Mutating a minibinder against Staphylococcus aureus XerC

The target is the Tyr recombinase domain of tyrosine recombinase XerC: YLPQFFYEEEMEALFKTVEEDTSKSLRDRVILELLYATGIRVSELVNIKKQDIDFYANGVTVFGKGSKERFVPFGAYCRQSIENYLEHFKPIQSCNHDFLIVNMKGEAITERGVRYVLNDIVKRTAGVSEIHPHKLRHTFATHLLNQGADLRTVQSLLGHVNLSTTGKYTHVSNQQLRKVYL

The starting binder has 70 residues: HTLKYVKMVGSLVKVALEELSRPRVNAARVRRKASEVMAKFGFPDSKFLKRFLLKFTKRYGRRRRREQRQ

Folding the sequences together gives this model.
């Protein structure tokens, strides 16, 4: 398979693109910040509710596969992006639901909507040709490994099943782990 | 910016790994080393991030030991 990740320079360019002073960038920055800073799945991202954000602890509660919740920290930069989005992004200010990330109509964003946003960011970023949620999650994992984390520790942080697990775990889980690391 | 934060998290995970090479997790040592990492990367000391790292270290240590027996 083709495991791909962004080099640091590419991630810097992507973040610079979403720092543009546009309404759309307010939401797009939250998407990029959360996916990169936490390594969460896109399925977890689209289900985050406003009350799942802890602004004192700078983190988010997510529900992974098997309905197991976990607290995932993100830094002050991600918190600031969420605060700016909530304060200034007009479509979120008049919706009648609790989901954090909305489309331009104020409806909860879908996984397909996130992929569309990520592709649009790439089109606006010189030197980057492709983005998808697996690439961002793999980039997070790779950057942790470069700092001296080991493979199993990163898997545990990401909520993945350990690779040493025997055949009692599903082949889908093993493929997902290969995609993150390979 | 956020890249620097992710690098700091990687160093925190390394603190957890080093602690797990010891017979018993020492909460004070984990918190102290976590504060040193945050300072090295220029981030304010965060009691929440230290608590997260300690809980992660203990939980991952138990999971790793069970899986090695299988």
């Amino acid at each position: 398979y083709l495991p791909q990740f962004f080099y640091e320079e590419e991630m810097e360019a992507l973040f610079k693109t979403v720092e543009e002073d546009t309404s759309k960038s307010l939401r797009d920055r939250v998407i990029l910040e959360l996916l990169y800073a936490t390594g969460i799945r896109v399925s977890e991202l689209v289900n985050i509710k406003k009350q799942d954000i802890d602004f004192y602890a700078n983190g988010v509660t997510v529900f992974g596969k098997g309905s197991k919740e976990r607290f995932v920290p993100f830094g002050a930069y991600c918190r600031q992006s969420i605060e700016n989005y909530l304060e200034h992004f007009k479509p979120i200010q008049s919706c009648n639901h609790d989901f954090l990330i909305v489309n331009m109509k104020g409806e909860a964003i879908t996984e397909r909507g996130v992929r569309y946003v990520l592709n649009d960011i790439v089109k606006r970023t010189a030197g980057v040709s492709e983005i998808h949620p697996h690439k961002l999650r793999h980039t997070f994992a790779t950057h942790l490994l470069n700092q001296g984390a080991d493979l199993r520790t990163v898997q545990s942080l990401l909520g993945h099943v350990n690779l040493s697990t025997t055949g009692k775990y599903t082949h889908v889980s093993n493929q997902q782990l290969r995609k993150v690391y390979l | 910016h956020t890249l620097k934060y992710v690098k700091m998290v990687g160093s925190l995970v390394k603190v957890a790994l080093e602690e797990l090479s010891r017979p018993r997790v020492n909460a004070a040592r984990v918190r102290r080393k976590a504060s040193e990492v945050m300072a090295k990367f220029g981030f304010p000391d965060s009691k929440f991030l230290k608590r997260f790292l300690l809980k992660f270290t203990k939980r991952y240590g138990r999971r790793r030991r069970r899986e090695q027996r299988q």

The binder's first helix runs from target Phe15 and Tyr36 past Leu144 to Asp150. Its third helix reaches from target Tyr56 across Pro73 and Leu157 to the polar Arg152 and Ser156. All structures and binding effects here are model predictions, and experiments might disagree. Each design mutates the best one so far, the incumbent.

Problem: Binder Leu3 lies against target Glu8, Met11, Glu12, Phe15 and Tyr36, and Val13 against target Ala149 and Thr153. What does L3I+V13L do?

Solution: Computed binding goes up sharply, making this the incumbent. Ile3 keeps the same neighbors, while Leu13 also reaches target Val154. Better hydrophobic filling is plausible, though neither mutation is tested alone.

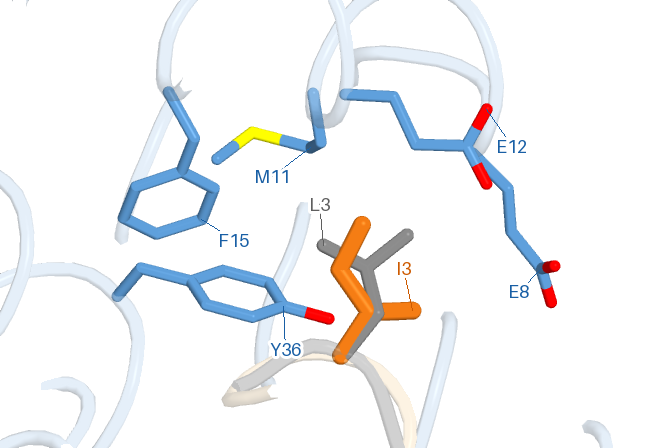
L3I beside target Met11, Phe15 and Tyr36, with the old side chain gray, the new one orange and target residues blue. Dashes in these pictures mark polar contacts in a single prediction; the text counts only contacts that most of the models share.

Problem: Binder Val15 has no lasting target contact, while Phe52 touches target Phe71, Pro73 and Leu157. How does V15I+F52W fare?

Solution: It scores slightly above the incumbent and replaces it. Ile15 stays out of the interface. Trp52 touches target Pro73 and Leu157 and hydrogen-bonds to the Phe71 backbone. Its ring NH, which phenylalanine lacks, may contribute to the pair's gain.

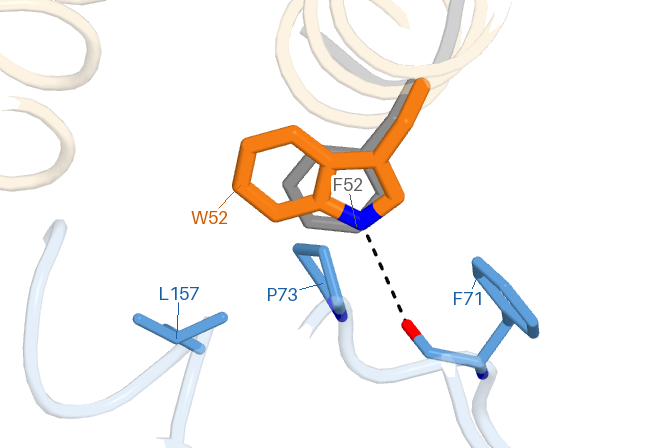
F52W with target Phe71, Pro73 and Leu157.

Problem: Binder His1 hydrogen-bonds through its backbone to target Tyr77. What follows from H1S?

Solution: The design is predicted to bind better and becomes the incumbent. Ser1 makes the same backbone bond. Elsewhere, binder Trp52 gains side-chain packing with target Phe71 and binder Ile3 loses target Phe15, which leaves no clear explanation.

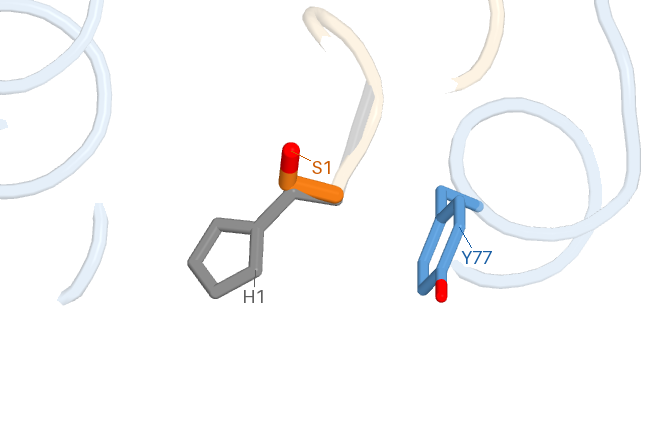
H1S next to target Tyr77.

Problem: Binder Phe48 rests against target Tyr56 and Ala57, and Tyr60 against target Arg152, Thr153 and Ser156. What happens with F48P+Y60D?

Solution: Computed binding is about level, so the incumbent stays. Pro48 keeps the same partners, and Asp60 hydrogen-bonds to target Thr153. Neither aromatic ring seems essential, although opposing effects could cancel.

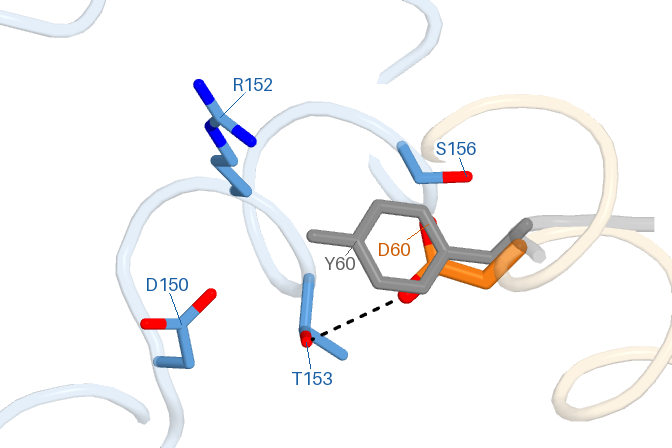
Y60D with target Asp150, Arg152, Thr153 and Ser156.

Problem: Binder Thr2 touches target Phe15, Tyr36 and Ala37 and hydrogen-bonds to Glu33. Binder Tyr5 hydrogen-bonds to the target backbone from Pro73 to Gly75, and Val9 meets target Leu144. What about T2V+Y5L+V9M?

Solution: It scores far below the incumbent and is dropped. The binder cannot be placed reliably, so its new contacts are unknown. Lost hydrogen bonds or crowding by methionine could be responsible.

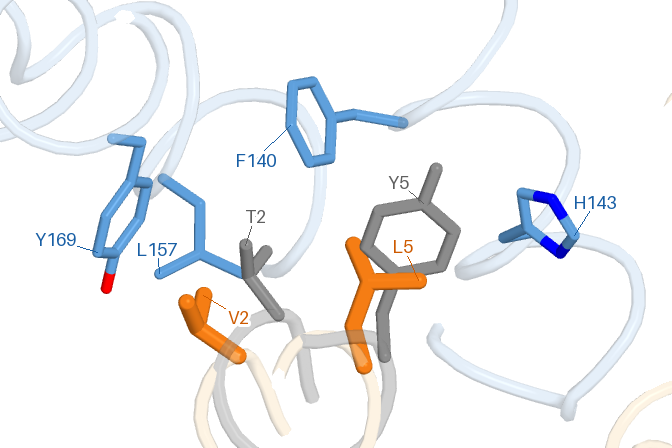
T2V+Y5L, with the old binder overlaid on the new pose, near target Phe140, His143, Leu157 and Tyr169.

Problem: Binder Lys4 has no regular partner, Tyr5 bonds to the target backbone around Phe74, and Phe48 touches target Tyr56 and Ala57. Where does K4E+Y5W+F48D land?

Solution: It scores about even, and the incumbent remains. Glu4 is also unengaged, Trp5 lies along target Pro73 to Gly75 without the hydrogen bonds, and Asp48 keeps its position's contacts. A broad ring at position 5 may make up for the missing bonds.

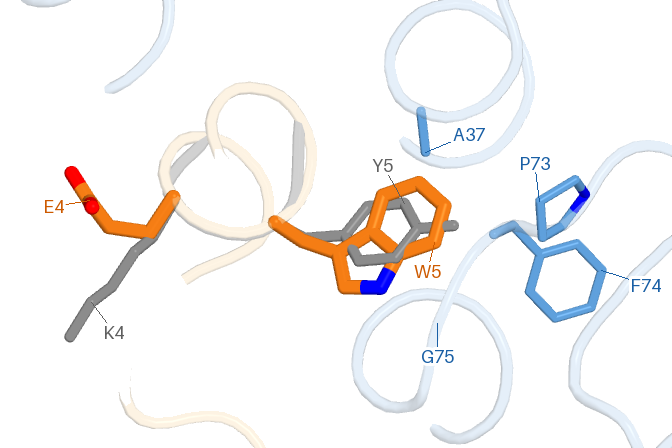
K4E+Y5W with target Ala37, Pro73, Phe74 and Gly75.

Problem: Binder Tyr5 also lies against target Phe74 and Gly75, while Phe48 meets target Tyr56 and Ala57. How does Y5Q+F48W compare?

Solution: The pair is predicted to diminish binding and is not kept. Gln5 retains those neighbors but loses the backbone bonds, and Trp48 contacts the same residues as before. Since position 48 has accepted very different side chains, the likelier cause is having neither ring nor bonds at position 5.

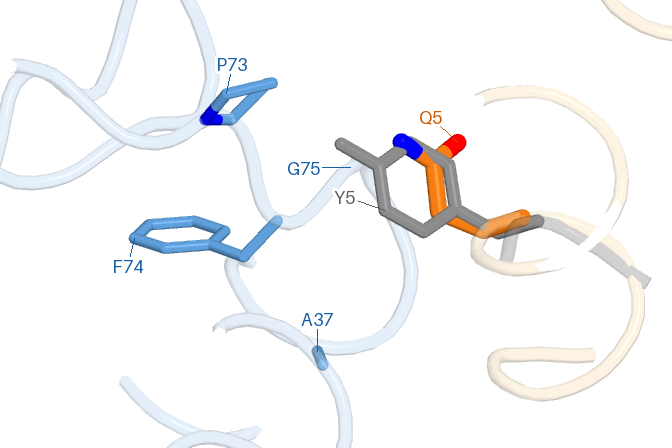
Y5Q with target Ala37, Pro73, Phe74 and Gly75.

Problem: Binder Ile3 touches target Glu8, Met11, Glu12 and Tyr36. Binder Val6 sits among target Tyr36, Phe140 and Leu144, and Phe43 meets target Tyr77. What does I3R+V6W+F43L do?

Solution: Computed binding goes down steeply, and the incumbent holds. No dependable bound arrangement emerges. A charge at position 3 or a bulky ring at 6 may disrupt a snug, largely nonpolar fit, but the mutations cannot be separated.

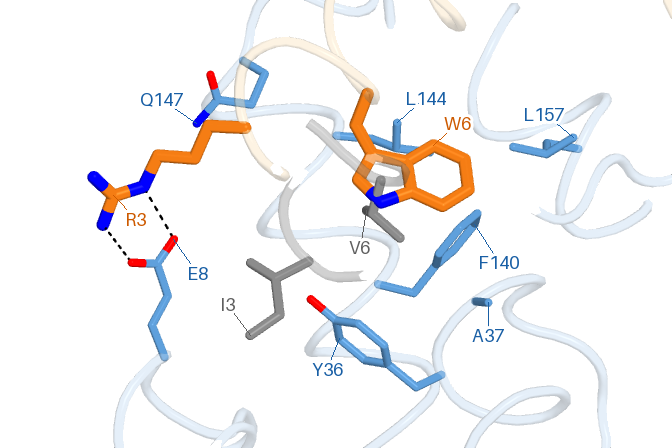
I3R+V6W with target Glu8, Tyr36, Phe140 and Leu144.

Problem: Binder Leu17 touches target Asp150, Phe48 meets target Tyr56 and Ala57, and Tyr60 covers target Arg152, Thr153 and Ser156. What comes of L17G+F48P+Y60E?

Solution: It is predicted to bind slightly better, and all three mutations enter the incumbent. Gly17 only grazes the target, Pro48 keeps its neighbors, and Glu60 hydrogen-bonds to target Ser156. Binder Arg63 now bonds to that serine too, though close to the like-charged target Arg152, and binder Arg64 forms a salt bridge with target Asp150. Polar partners may suit this charged patch.

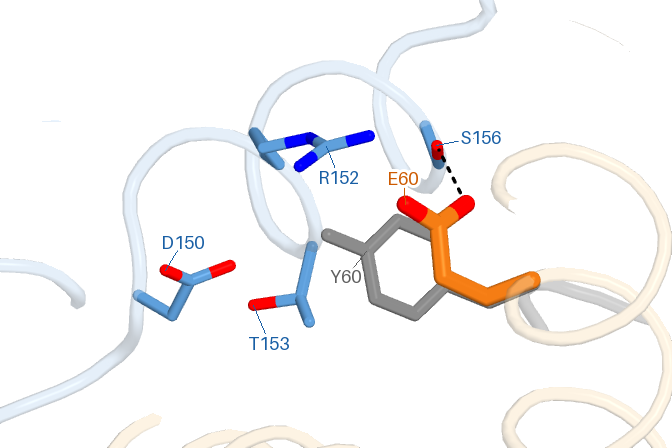
Y60E with target Asp150, Arg152, Thr153 and Ser156.

Problem: Binder Leu13 contacts target Ala149 and Val154, Gly17 skims target Asp150 and Thr153, and Arg63 bonds to target Ser156. How does L13Y+G17N+R63Q fare?

Solution: It scores below the incumbent and is set aside. Tyr13 trades target Val154 for Leu144, Thr153 and Leu157, Asn17 meets target Asp150, and Gln63 loses the serine bond. Binder Val6, Trp52 and Phe56 all shed contacts, suggesting that the larger tyrosine may prop the surfaces apart.

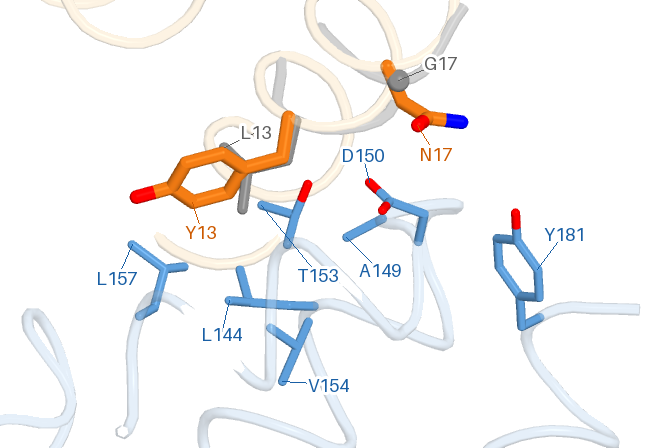
L13Y+G17N with target Leu144, Ala149, Asp150, Thr153, Val154 and Leu157.

Problem: Binder Leu49 touches target Pro73, while Arg64 pairs with target Asp150 and lies against Arg152. What is the effect of L49V+R64W?

Solution: Computed binding hardly moves, leaving the incumbent in place. Val49 has no lasting contact, and Trp64 leans on target Arg152. Relief of charge repulsion may offset the lost salt bridge.

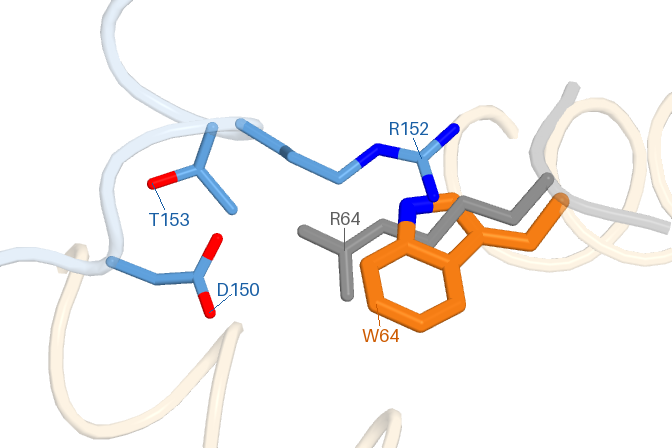
R64W with target Asp150, Arg152 and Thr153.

Problem: Binder Val6 nestles among target Tyr36, Phe140 and Leu144, Lys7 forms a salt bridge with target Glu8 and touches Gln147, and Arg63 bonds to target Ser156. What about V6G+K7H+R63W?

Solution: This design is predicted to bind worse and is discarded. Gly6 scarcely reaches valine's neighbors. His7 hydrogen-bonds to target Glu8 and touches His143 and Gln147, while Trp63 meets target His160. An emptied hydrophobic pocket, a helix loosened by glycine and the missing salt bridge could each contribute.

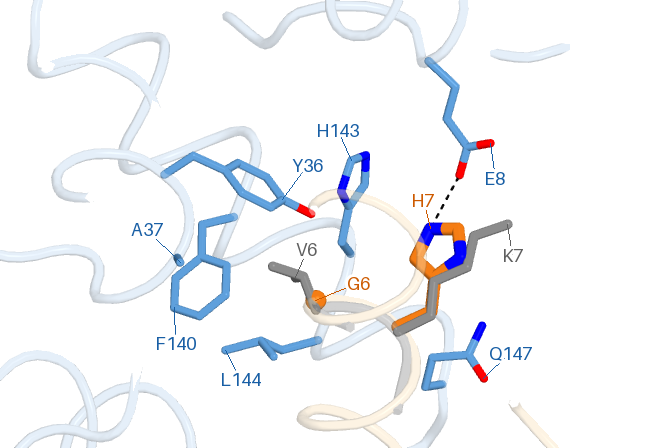
V6G+K7H with target Glu8, Tyr36, Phe140, His143, Leu144 and Gln147.

Problem: Binder Thr2 hydrogen-bonds to target Glu33 beside Phe15, Tyr36 and Ala37. Binder Leu49 touches target Pro73, and Glu60 bonds to target Ser156. Where does T2I+L49A+E60S land?

Solution: It roughly ties the incumbent, which is retained. Ile2 fills the same spot without the hydrogen bond, Ala49 falls out of steady contact, and Ser60 only brushes target Ser156. The Glu33 bond therefore seems dispensable, and an unlikely sole cause of the T2V+Y5L+V9M result.

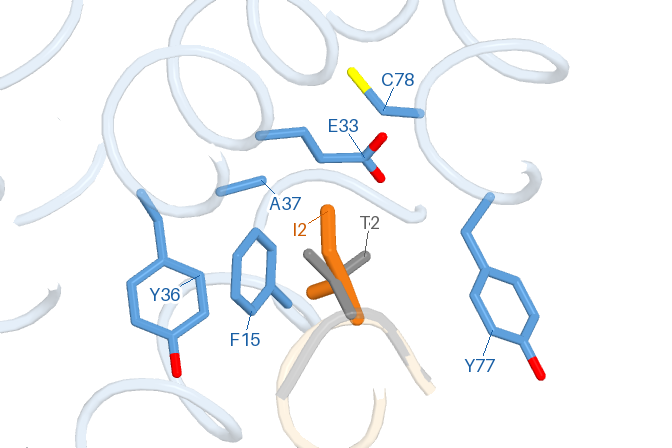
T2I with target Phe15, Glu33, Tyr36 and Ala37.

Problem: Binder Glu18 has no stable target partner, while Arg64 pairs with target Asp150 beside Arg152. What does E18K+R64Y do?

Solution: Predicted binding is essentially unchanged, and neither mutation is kept. Lys18 remains unengaged, and Tyr64 rests against target Arg152. Again, an aromatic ring appears to serve about as well as an arginine caught between attraction and repulsion.

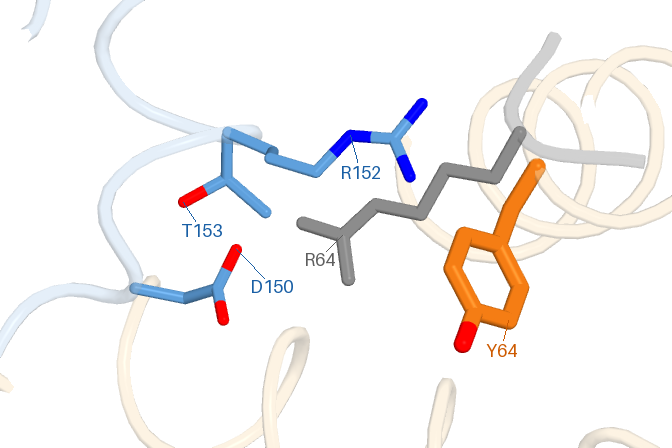
R64Y with target Asp150, Arg152 and Thr153.

The best design carries H1S+L3I+V13L+V15I+L17G+F48P+F52W+Y60E and is predicted to bind far better than the start, with a confidently modelled interface: STIKYVKMVGSLLKIAGEELSRPRVNAARVRRKASEVMAKFGFPDSKPLKRWLLKFTKREGRRRRREQRQ

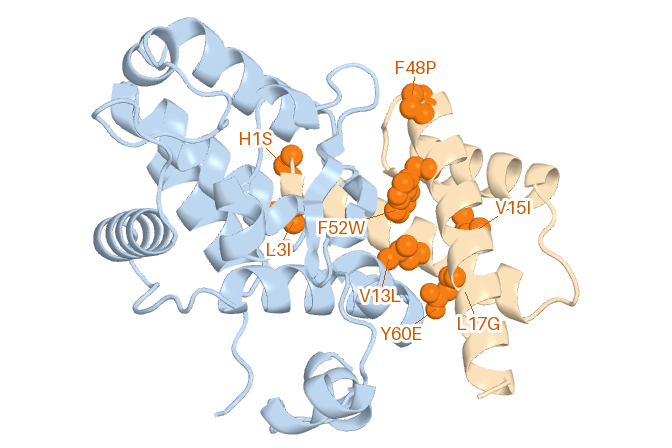
The final complex, with the target pale blue, the binder pale orange and side chains that differ from the start as orange spheres.

The predictions favor a closely fitted first helix on the binder. That means isoleucine at 3 against target Met11 and Tyr36, valines at 6 and 9 around target Leu144, and leucine at 13 by target Ala149 and Val154. Position 5 appears to want an aromatic ring along target Pro73 to Gly75. Serine is favored over histidine at 1, position 2 accepts threonine or isoleucine, and lysine at 7 complements target Glu8.

On the binder's third helix, the favored design covers target Pro73 and Leu157 with Trp52 and the untested Phe56, and offers polar groups around target Ser156. Positions 48, 49, 60 and 64 tolerate variety. The predictions disfavor designs with arginine at 3, leucine or glutamine at 5, glycine or tryptophan at 6, or tyrosine at 13, though each came with other mutations that may share the blame.